A largely flat protein surface poses an awkward chemical problem: a binder must cover its greasy side chains without stranding the charged ones beside them. The target here was a DUF4279 domain-containing protein from Chryseobacterium, at a site made mostly of strands, where aromatic rings lay among lysines and acidic residues. The binder was a 122-residue nanobody. All structures and binding outcomes below were predicted by computer, not measured.

Target sequence: MTEYILKIEASKQFFPQITSVLGIEPSKTDYAWELSIKENDEVFTKAIPYFISLIEHKRSELEKIGITGGSVSVWLYKVYIGQCNMEFSPAEMKLLSDHDITLCVSCWEDVKDDQVEKNR

Starting nanobody: EVQLQASGGGLVQAGGSLRLSCAASGSGYSFIIMAWYRQSPGKERELVAKSILGVLSYADSVKGRFTISNDAAKNTVDLQMNSLKPEDTAVYYCNARAVRTGIGNHRQEDVWGQGTQVTVSS

Predicted starting complex, target first:
Amino acid sequence: MTEYILKIEASKQFFPQITSVLGIEPSKTDYAWELSIKENDEVFTKAIPYFISLIEHKRSELEKIGITGGSVSVWLYKVYIGQCNMEFSPAEMKLLSDHDITLCVSCWEDVKDDQVEKNR
Amino acid sequence: EVQLQASGGGLVQAGGSLRLSCAASGSGYSFIIMAWYRQSPGKERELVAKSILGVLSYADSVKGRFTISNDAAKNTVDLQMNSLKPEDTAVYYCNARAVRTGIGNHRQEDVWGQGTQVTVSS
């Protein structure tokens, strides 16, 4: 099971402005502005190009409110059984690099392997 | 710091229903796995139900009787227990596996709530 998150770190007072600039409502605004794409969403396999498409023509507007490349990251959460296989194309890596966006990956093995041995 | 608060236990007649609730607190975390476990005296703690990124699964002993529900926006997971049997008598624990997020500051946590007693009388 996999989830991609576009994460924009900013002071909470700027979250409405980020929404306005990008033209899309966030999934979560706890301590950062976050847009989530989960497995089975229509854009899941295109999450990185999609996130870049939201930002690439809005960089000037984001910079006016203090959002720089260092404030923007993409997160991949993966929960797996047995094998954890991932591929990132050269095109996807180039998109991230050209926009100075870090890809953060957090992988977790399913609880099933923890039930007998790790719960003791 | 992540903390879990479980509530909703109690005494119920066989065939009855009970709803447990687990609320997670903490800022800067994404909750990846949320689960309910139970432990009867003299037995190992066993998985009852889990939510992995909103995808639900159940132990065979509770399928069709128990329902887990997840509210990711509120960081809550509830367990609706129907058609309760004396064998369901246990201390019920909620568990969360969470990721503290920040570039260069990733941390995974495995957190347990305090138990809540469920007693099913015949």
């Amino acid at each position: 099971m996999t989830e991609y998150i576009l994460k924009i770190e900013a002071s909470k007072q700027f979250f409405p402005q980020i929404t306005s600039v990008l033209g899309i409502e966030p999934s979560k605004t706890d301590y950062a502005w976050e847009l989530s794409i989960k497995e089975n969403d229509e854009v899941f396999t295109k999450a990185i190009p999609y996130f870049i498409s939201l930002i690439e023509h809005k960089r000037s507007e984001l910079e006016k409110i203090g959002i720089t490349g260092g404030s923007v990251s993409v997160w991949l959460y993966k929960v797996y059984i047995g094998q954890c296989n991932m591929e990132f194309s050269p095109a996807e890596m180039k998109l991230l690099s050209d926009h100075d966006i870090t890809l953060c990956v957090s992988c977790w093995e399913d609880v099933k392997d923890d039930q007998v041995e790790k719960n003791r | 710091e992540v903390q879990l608060q479980a509530s909703g236990g109690g005494l119920v007649q066989a065939g009855g229903s009970l709803r447990l609730s687990c609320a997670a607190s903490g800022s800067g975390y994404s909750f990846i796995i949320m689960a309910w476990y139970r432990q009867s005296p003299g037995k190992e703690r066993e998985l009852v139900a889990k939510s992995i990124l909103g995808v639900l699964s159940y132990a065979d002993s509770v399928k069709g009787r128990f329902t887990i529900s997840n509210d990711a926006a509120k960081n809550t997971v509830d367990l609706q227990m129907n058609s309760l049997k004396p064998e369901d008598t246990a201390v019920y624990y909620c568990n969360a596996r969470a990721v503290r997020t920040g570039i260069g500051n990733h941390r995974q946590e495995d957190v347990w709530g305090q138990g809540t007693q469920v007693t099913v009388s015949s």

Residues are numbered sequentially along each chain, not by an antibody scheme. All three of the nanobody's binding loops, CDR1, CDR2 and CDR3, met the target. Each mutant was built on the best design so far and compared with it.

## Mutant 1: position 55

Changing valine 55 to tyrosine in CDR2 left the ranking about level. Valine had rested against the target's Met1, and the larger ring also reached Lys38, but the binder's Tyr29 lost a backbone hydrogen bond to target Lys28. The change was not kept.

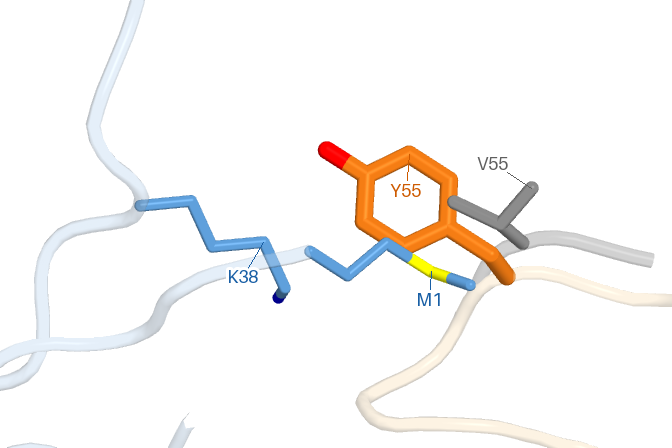
Valine 55 to tyrosine near target Met1 and Lys38, with the old side chain gray, the new one orange and target residues blue. Each close-up shows one of several predicted models, with close polar atoms joined by dashes; some don't hold up in repeat predictions, and the text doesn't count them.

## Mutant 2: position 52

With isoleucine 52 changed to valine, also in CDR2, the design ranked higher. Isoleucine had touched target Met1 and Val79, whereas valine, one carbon smaller, kept only Val79. The binder's Arg97 gained a hydrogen bond to the backbone of target Glu109, while its Tyr29 and Leu53 let go of Lys28 and Thr2, respectively. Perhaps the smaller side chain let the nanobody settle differently. This became the best design so far.

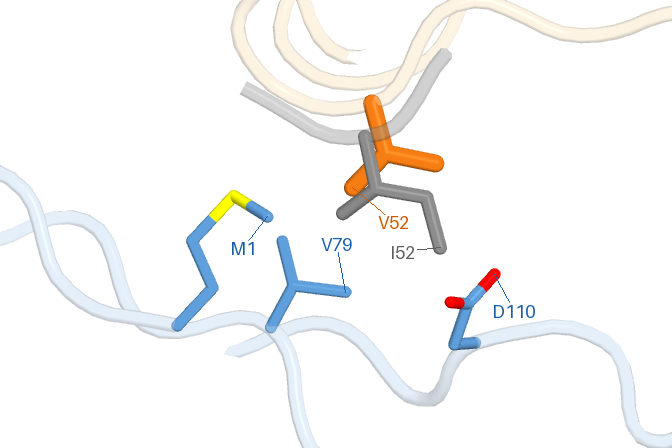
Isoleucine 52 to valine near target Met1, Val79 and Asp110.

## Mutant 3: positions 52, 58 and 102

Valine 52 to tryptophan, tyrosine 58 to asparagine and glycine 102 to isoleucine together ranked far lower, with no reliable binding arrangement predicted. Tyr58 had made no lasting contact, and Gly102 in CDR3 had only grazed the target. Tryptophan may have been too bulky beside target Val79, though it was not tested alone.

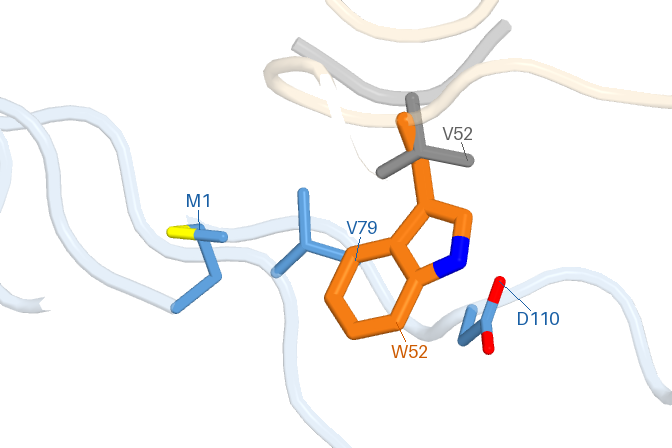
Valine 52 to tryptophan near target Met1, Val79 and Asp110.

## Mutant 4: positions 28 and 99

The ranking fell steeply with glycine 28 to threonine in CDR1 and valine 99 to alanine in CDR3, and the docking became uncertain. Val99 had lain against target Tyr77 and Ser106, so alanine may have left a gap. Gly28 had only brushed target Tyr31, but replacing a glycine can also strain a loop.

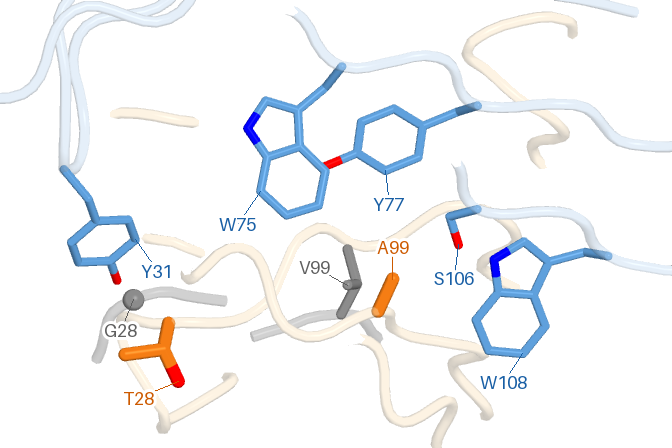
Valine 99 to alanine and glycine 28 to threonine, with target Tyr31, Trp75, Tyr77, Ser106 and Trp108.

## Mutant 5: positions 52, 57 and 97

A mutant combining valine 52 to alanine, serine 57 to isoleucine and arginine 97 to asparagine ranked much lower and could not be placed with confidence. Ser57 had no stable partner, but Val52 had covered target Val79, and Arg97 in CDR3 had engaged Trp108 and Glu109. Either shortened side chain might have fallen short of the target.

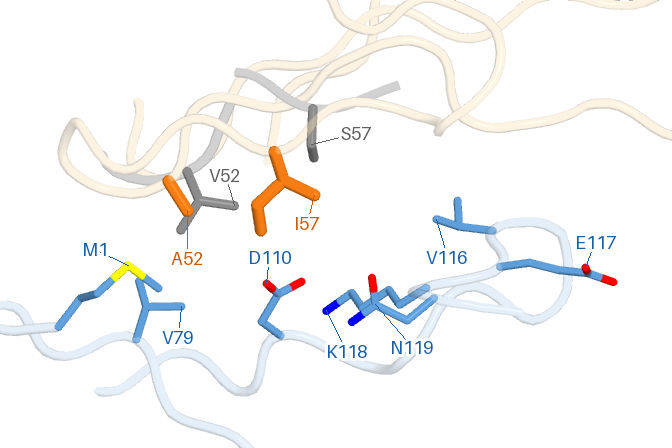
Valine 52 to alanine and serine 57 to isoleucine, with target Met1, Val79, Asp110 and residues 116 to 119.

## Mutant 6: position 97

Arginine 97 to tyrosine, on its own, ranked far lower and gave no convincing complex. Arginine had lain against target Trp108 while hydrogen bonding to the Glu109 backbone. Its long, flexible, positively charged side chain suits both an aromatic face and a backbone oxygen, a pairing that a rigid, neutral ring probably could not reproduce.

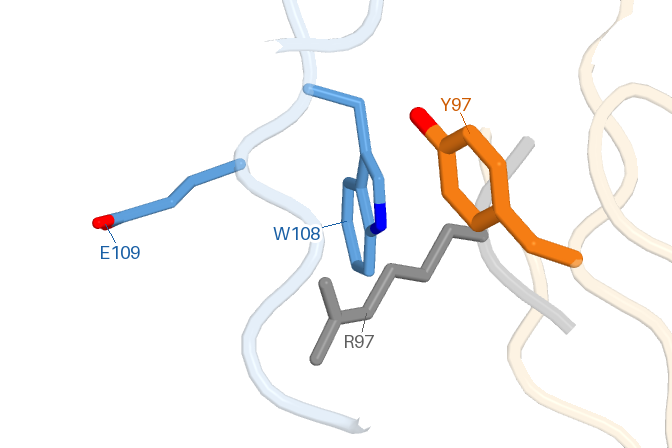
Arginine 97 to tyrosine near target Trp108 and Glu109.

## Mutant 7: position 59

Alanine 59 to serine in CDR2 made little difference to the ranking. Alanine had no consistent contact, and serine merely skimmed target Asp113, apparently too peripheral to matter. The change was set aside.

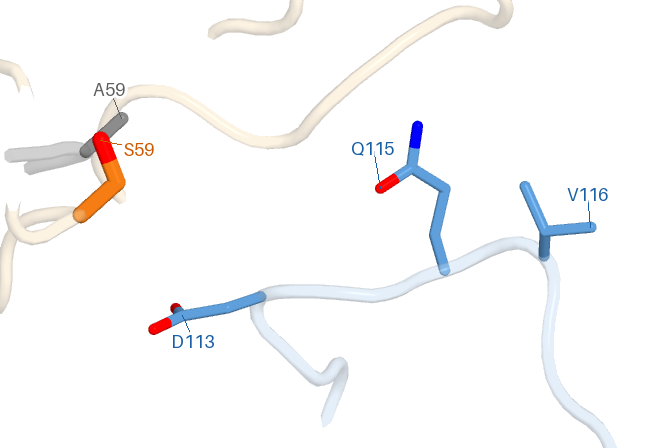
Alanine 59 to serine near target Asp113, Gln115 and Val116.

## Mutant 8: position 108

Shortening glutamine 108 to asparagine in CDR3 ranked about the same. Both amides hydrogen bonded to target Ser106 and the Cys107 backbone, and both leaned on Trp108, suggesting that either length could serve. Glutamine stayed.

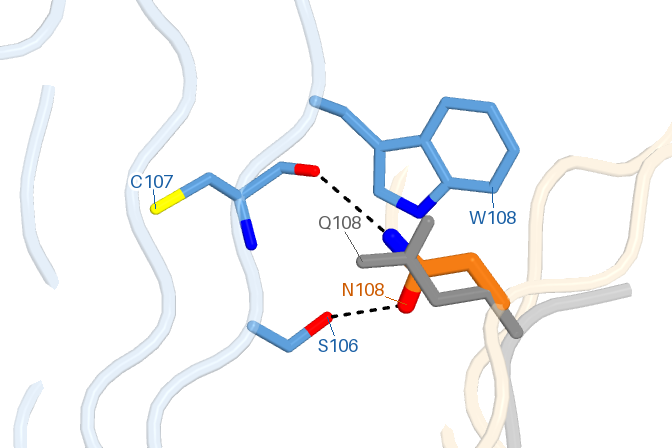
Glutamine 108 to asparagine near target Ser106, Cys107 and Trp108.

## Mutant 9: positions 30, 53 and 106

Serine 30 to arginine, leucine 53 to phenylalanine and histidine 106 to glutamine ranked lower as a set. In CDR1, Arg30 formed salt bridges with target Glu3 and Glu34, but gave up serine's hydrogen bond to Tyr77 and approached the like-charged Lys28. Phe53 extended leucine's packing to target Thr2, Glu3 and Tyr77. In CDR3, Gln106 stayed on target Trp75 and added a hydrogen bond to the Val105 backbone. The lost bond or the repulsion may have outweighed these gains.

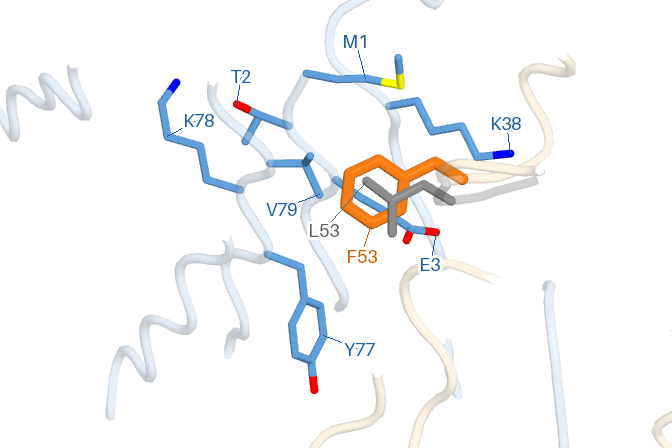
Leucine 53 to phenylalanine amid target Met1, Thr2, Glu3, Lys38, Tyr77, Lys78 and Val79.

## Mutant 10: positions 29, 33 and 102

The design also ranked lower with tyrosine 29 to phenylalanine, isoleucine 33 to valine and glycine 102 to serine. Positions 29 and 102 stayed at the fringe, while Val33 in CDR1 lost isoleucine's light touch on target Val79, Trp108 and Glu109. Such faint contacts did not clearly explain the drop.

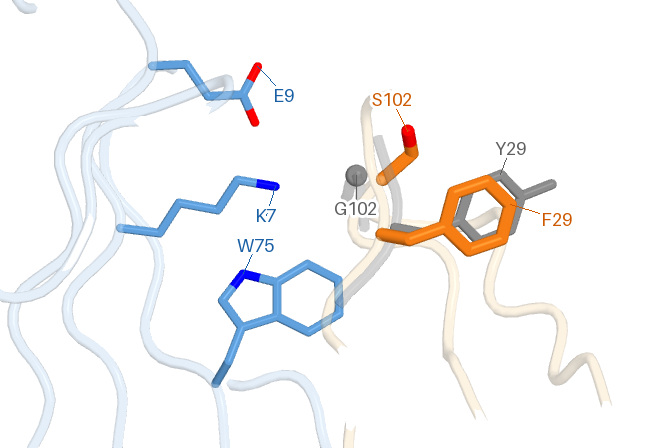
Glycine 102 to serine and tyrosine 29 to phenylalanine, with target Lys7, Glu9 and Trp75.

## Mutant 11: position 52

Valine 52 to tyrosine ranked far lower, leaving no dependable model of the complex. This single change suggested that the space beside target Val79, which had accepted isoleucine and valine, was too tight for an aromatic ring.

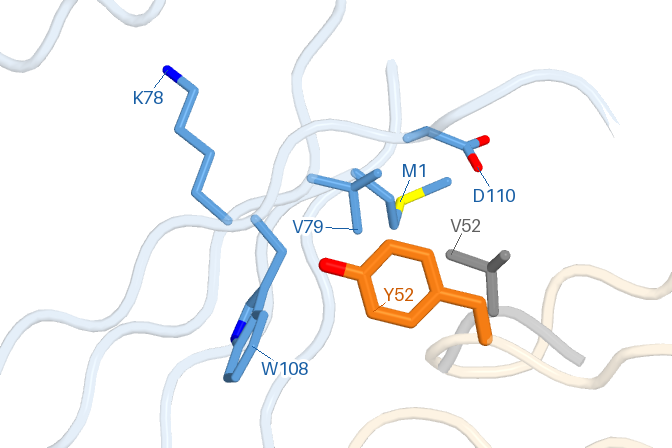
Valine 52 to tyrosine near target Met1, Lys78, Val79, Trp108 and Asp110.

## Mutant 12: positions 50, 102 and 103

Lysine 50 to leucine, glycine 102 to serine and isoleucine 103 to methionine sent the ranking sharply lower, with no clear placement on the target. Lys50 in CDR2 had made a salt bridge with target Asp110 and a hydrogen bond to the Val111 backbone, neither possible for leucine's side chain. That was a plausible cause, although Ile103's packing against target Ser73 and Thr102 may also have suffered.

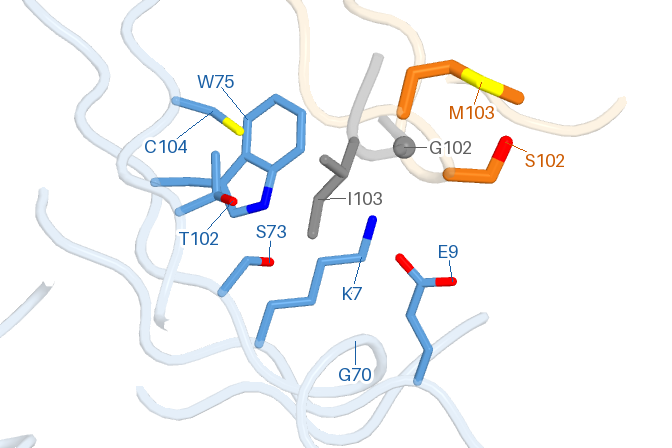
Isoleucine 103 to methionine and glycine 102 to serine, overlaid on the earlier pose with target Lys7, Ser73, Trp75, Thr102 and Cys104.

## Mutant 13: positions 29 and 52

Pairing tyrosine 29 to isoleucine with valine 52 to aspartate ranked much lower, and the binding geometry was again unresolved. Tyr29 had scarcely reached target Lys28. The likelier cause was aspartate, which would put a charge where valine had met the greasy Val79.

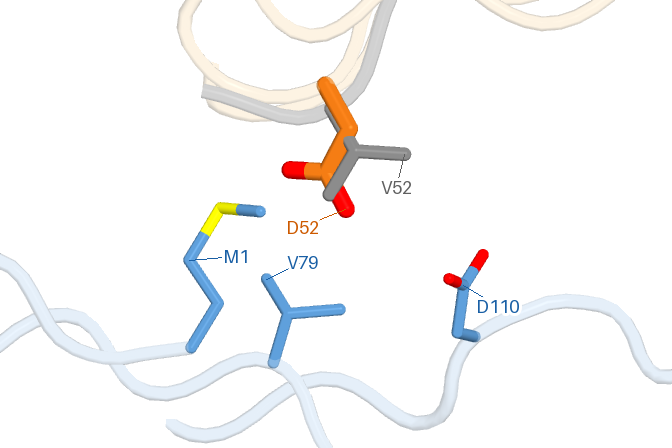
Valine 52 to aspartate, overlaid on the earlier pose with target Met1, Val79 and Asp110.

## Mutant 14: positions 102 and 106

Glycine 102 to asparagine with histidine 106 to methionine ranked higher. Asn102 held no regular contact, while Met106 kept histidine's packing on target Trp75 and added Cys104. The binder's Ile103 moved from Ser73 to Cys104 and its Leu53 reached Tyr77, although Arg97 lost its hydrogen bond. Flexible, nonpolar methionine may have fitted this patch better, but neither change was isolated. Both were carried forward.

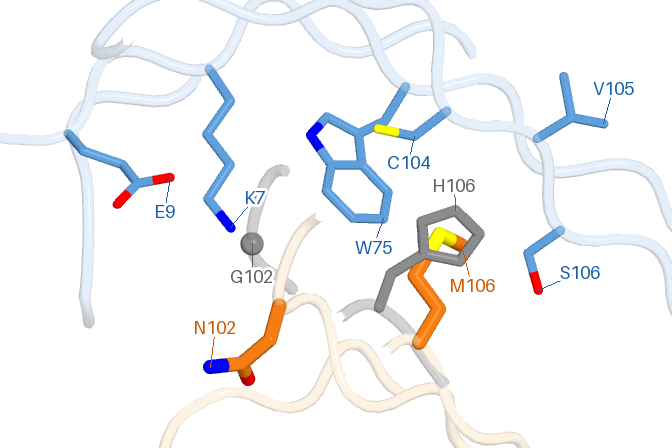
Histidine 106 to methionine and glycine 102 to asparagine, with target Lys7, Glu9, Trp75, Cys104, Val105 and Ser106.

## Mutant 15: positions 27, 101 and 109

Serine 27 to methionine, threonine 101 to aspartate and glutamate 109 to valine lifted the ranking higher again. In CDR3, Thr101 had hydrogen bonded to target Lys7. Asp101 made both a salt bridge and a backbone hydrogen bond with that lysine and stayed against Trp75, despite the like-charged Glu34 nearby. Met27 in CDR1 still met target Tyr31, and Val109 still only grazed Trp108.

Elsewhere, the binder's Arg97 regained its hydrogen bond, its framework Leu47 reached target Val111, and its Lys50 lost the bond to that residue's backbone. The new charge pair may have driven the gain, but the changes came together, and all were kept.

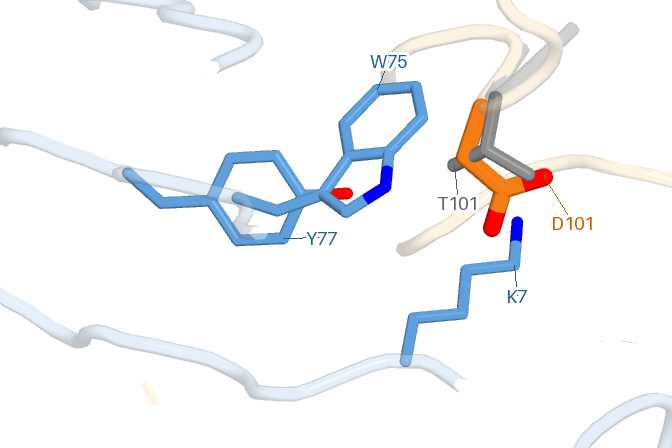
Threonine 101 to aspartate near target Lys7, Trp75 and Tyr77.

## Mutant 16: positions 97 and 101

Arginine 97 to serine plus aspartate 101 to leucine ranked far lower, without a trustworthy docked structure. Serine was probably too short to replace arginine against target Trp108, Val111 and Glu109, and leucine could not form a salt bridge with Lys7. Either loss might have been enough.

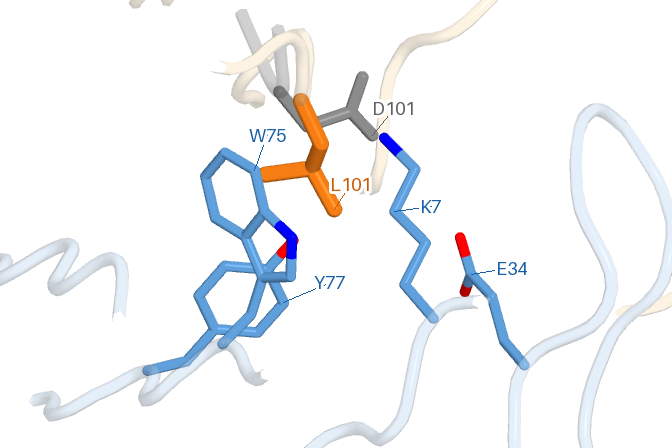
Aspartate 101 to leucine near target Lys7, Glu34, Trp75 and Tyr77.

## What the target wanted

Mutant 15 was the best overall, carrying Met27, Val52, Asp101, Asn102, Met106 and Val109. It ranked far higher than the start, with moderate confidence in its predicted interface.

Final nanobody: EVQLQASGGGLVQAGGSLRLSCAASGMGYSFIIMAWYRQSPGKERELVAKSVLGVLSYADSVKGRFTISNDAAKNTVDLQMNSLKPEDTAVYYCNARAVRDNIGNMRQVDVWGQGTQVTVSS

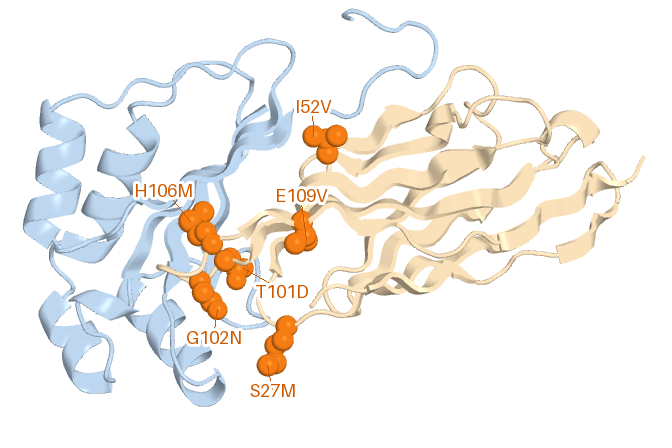
The final complex, with the target pale blue, the binder pale orange and side chains that differ from the start as orange spheres.

The predictions favored nonpolar cover for the target's strands: binder Ile32 and Val99 on Tyr77, Ile103 and Met106 on Trp75 and Cys104, and Val52 and Leu53 on Val79. Around these, the best design placed Lys50 opposite Asp110, Asp101 opposite Lys7, Ser30 within hydrogen-bonding reach of Tyr77, and an amide at 108 beside Ser106 and Cys107.

The clearest preferences were a compact, branched hydrophobic residue at binder position 52 and arginine at 97, against target Trp108. Tyrosine at either was heavily disfavored. Less certainly, since these changes came in groups, the predictions argued against a charge at 52, shrinking 52, 97 or 99, and removing the charges at 50 or 101. Extra contacts alone did not earn a higher rank.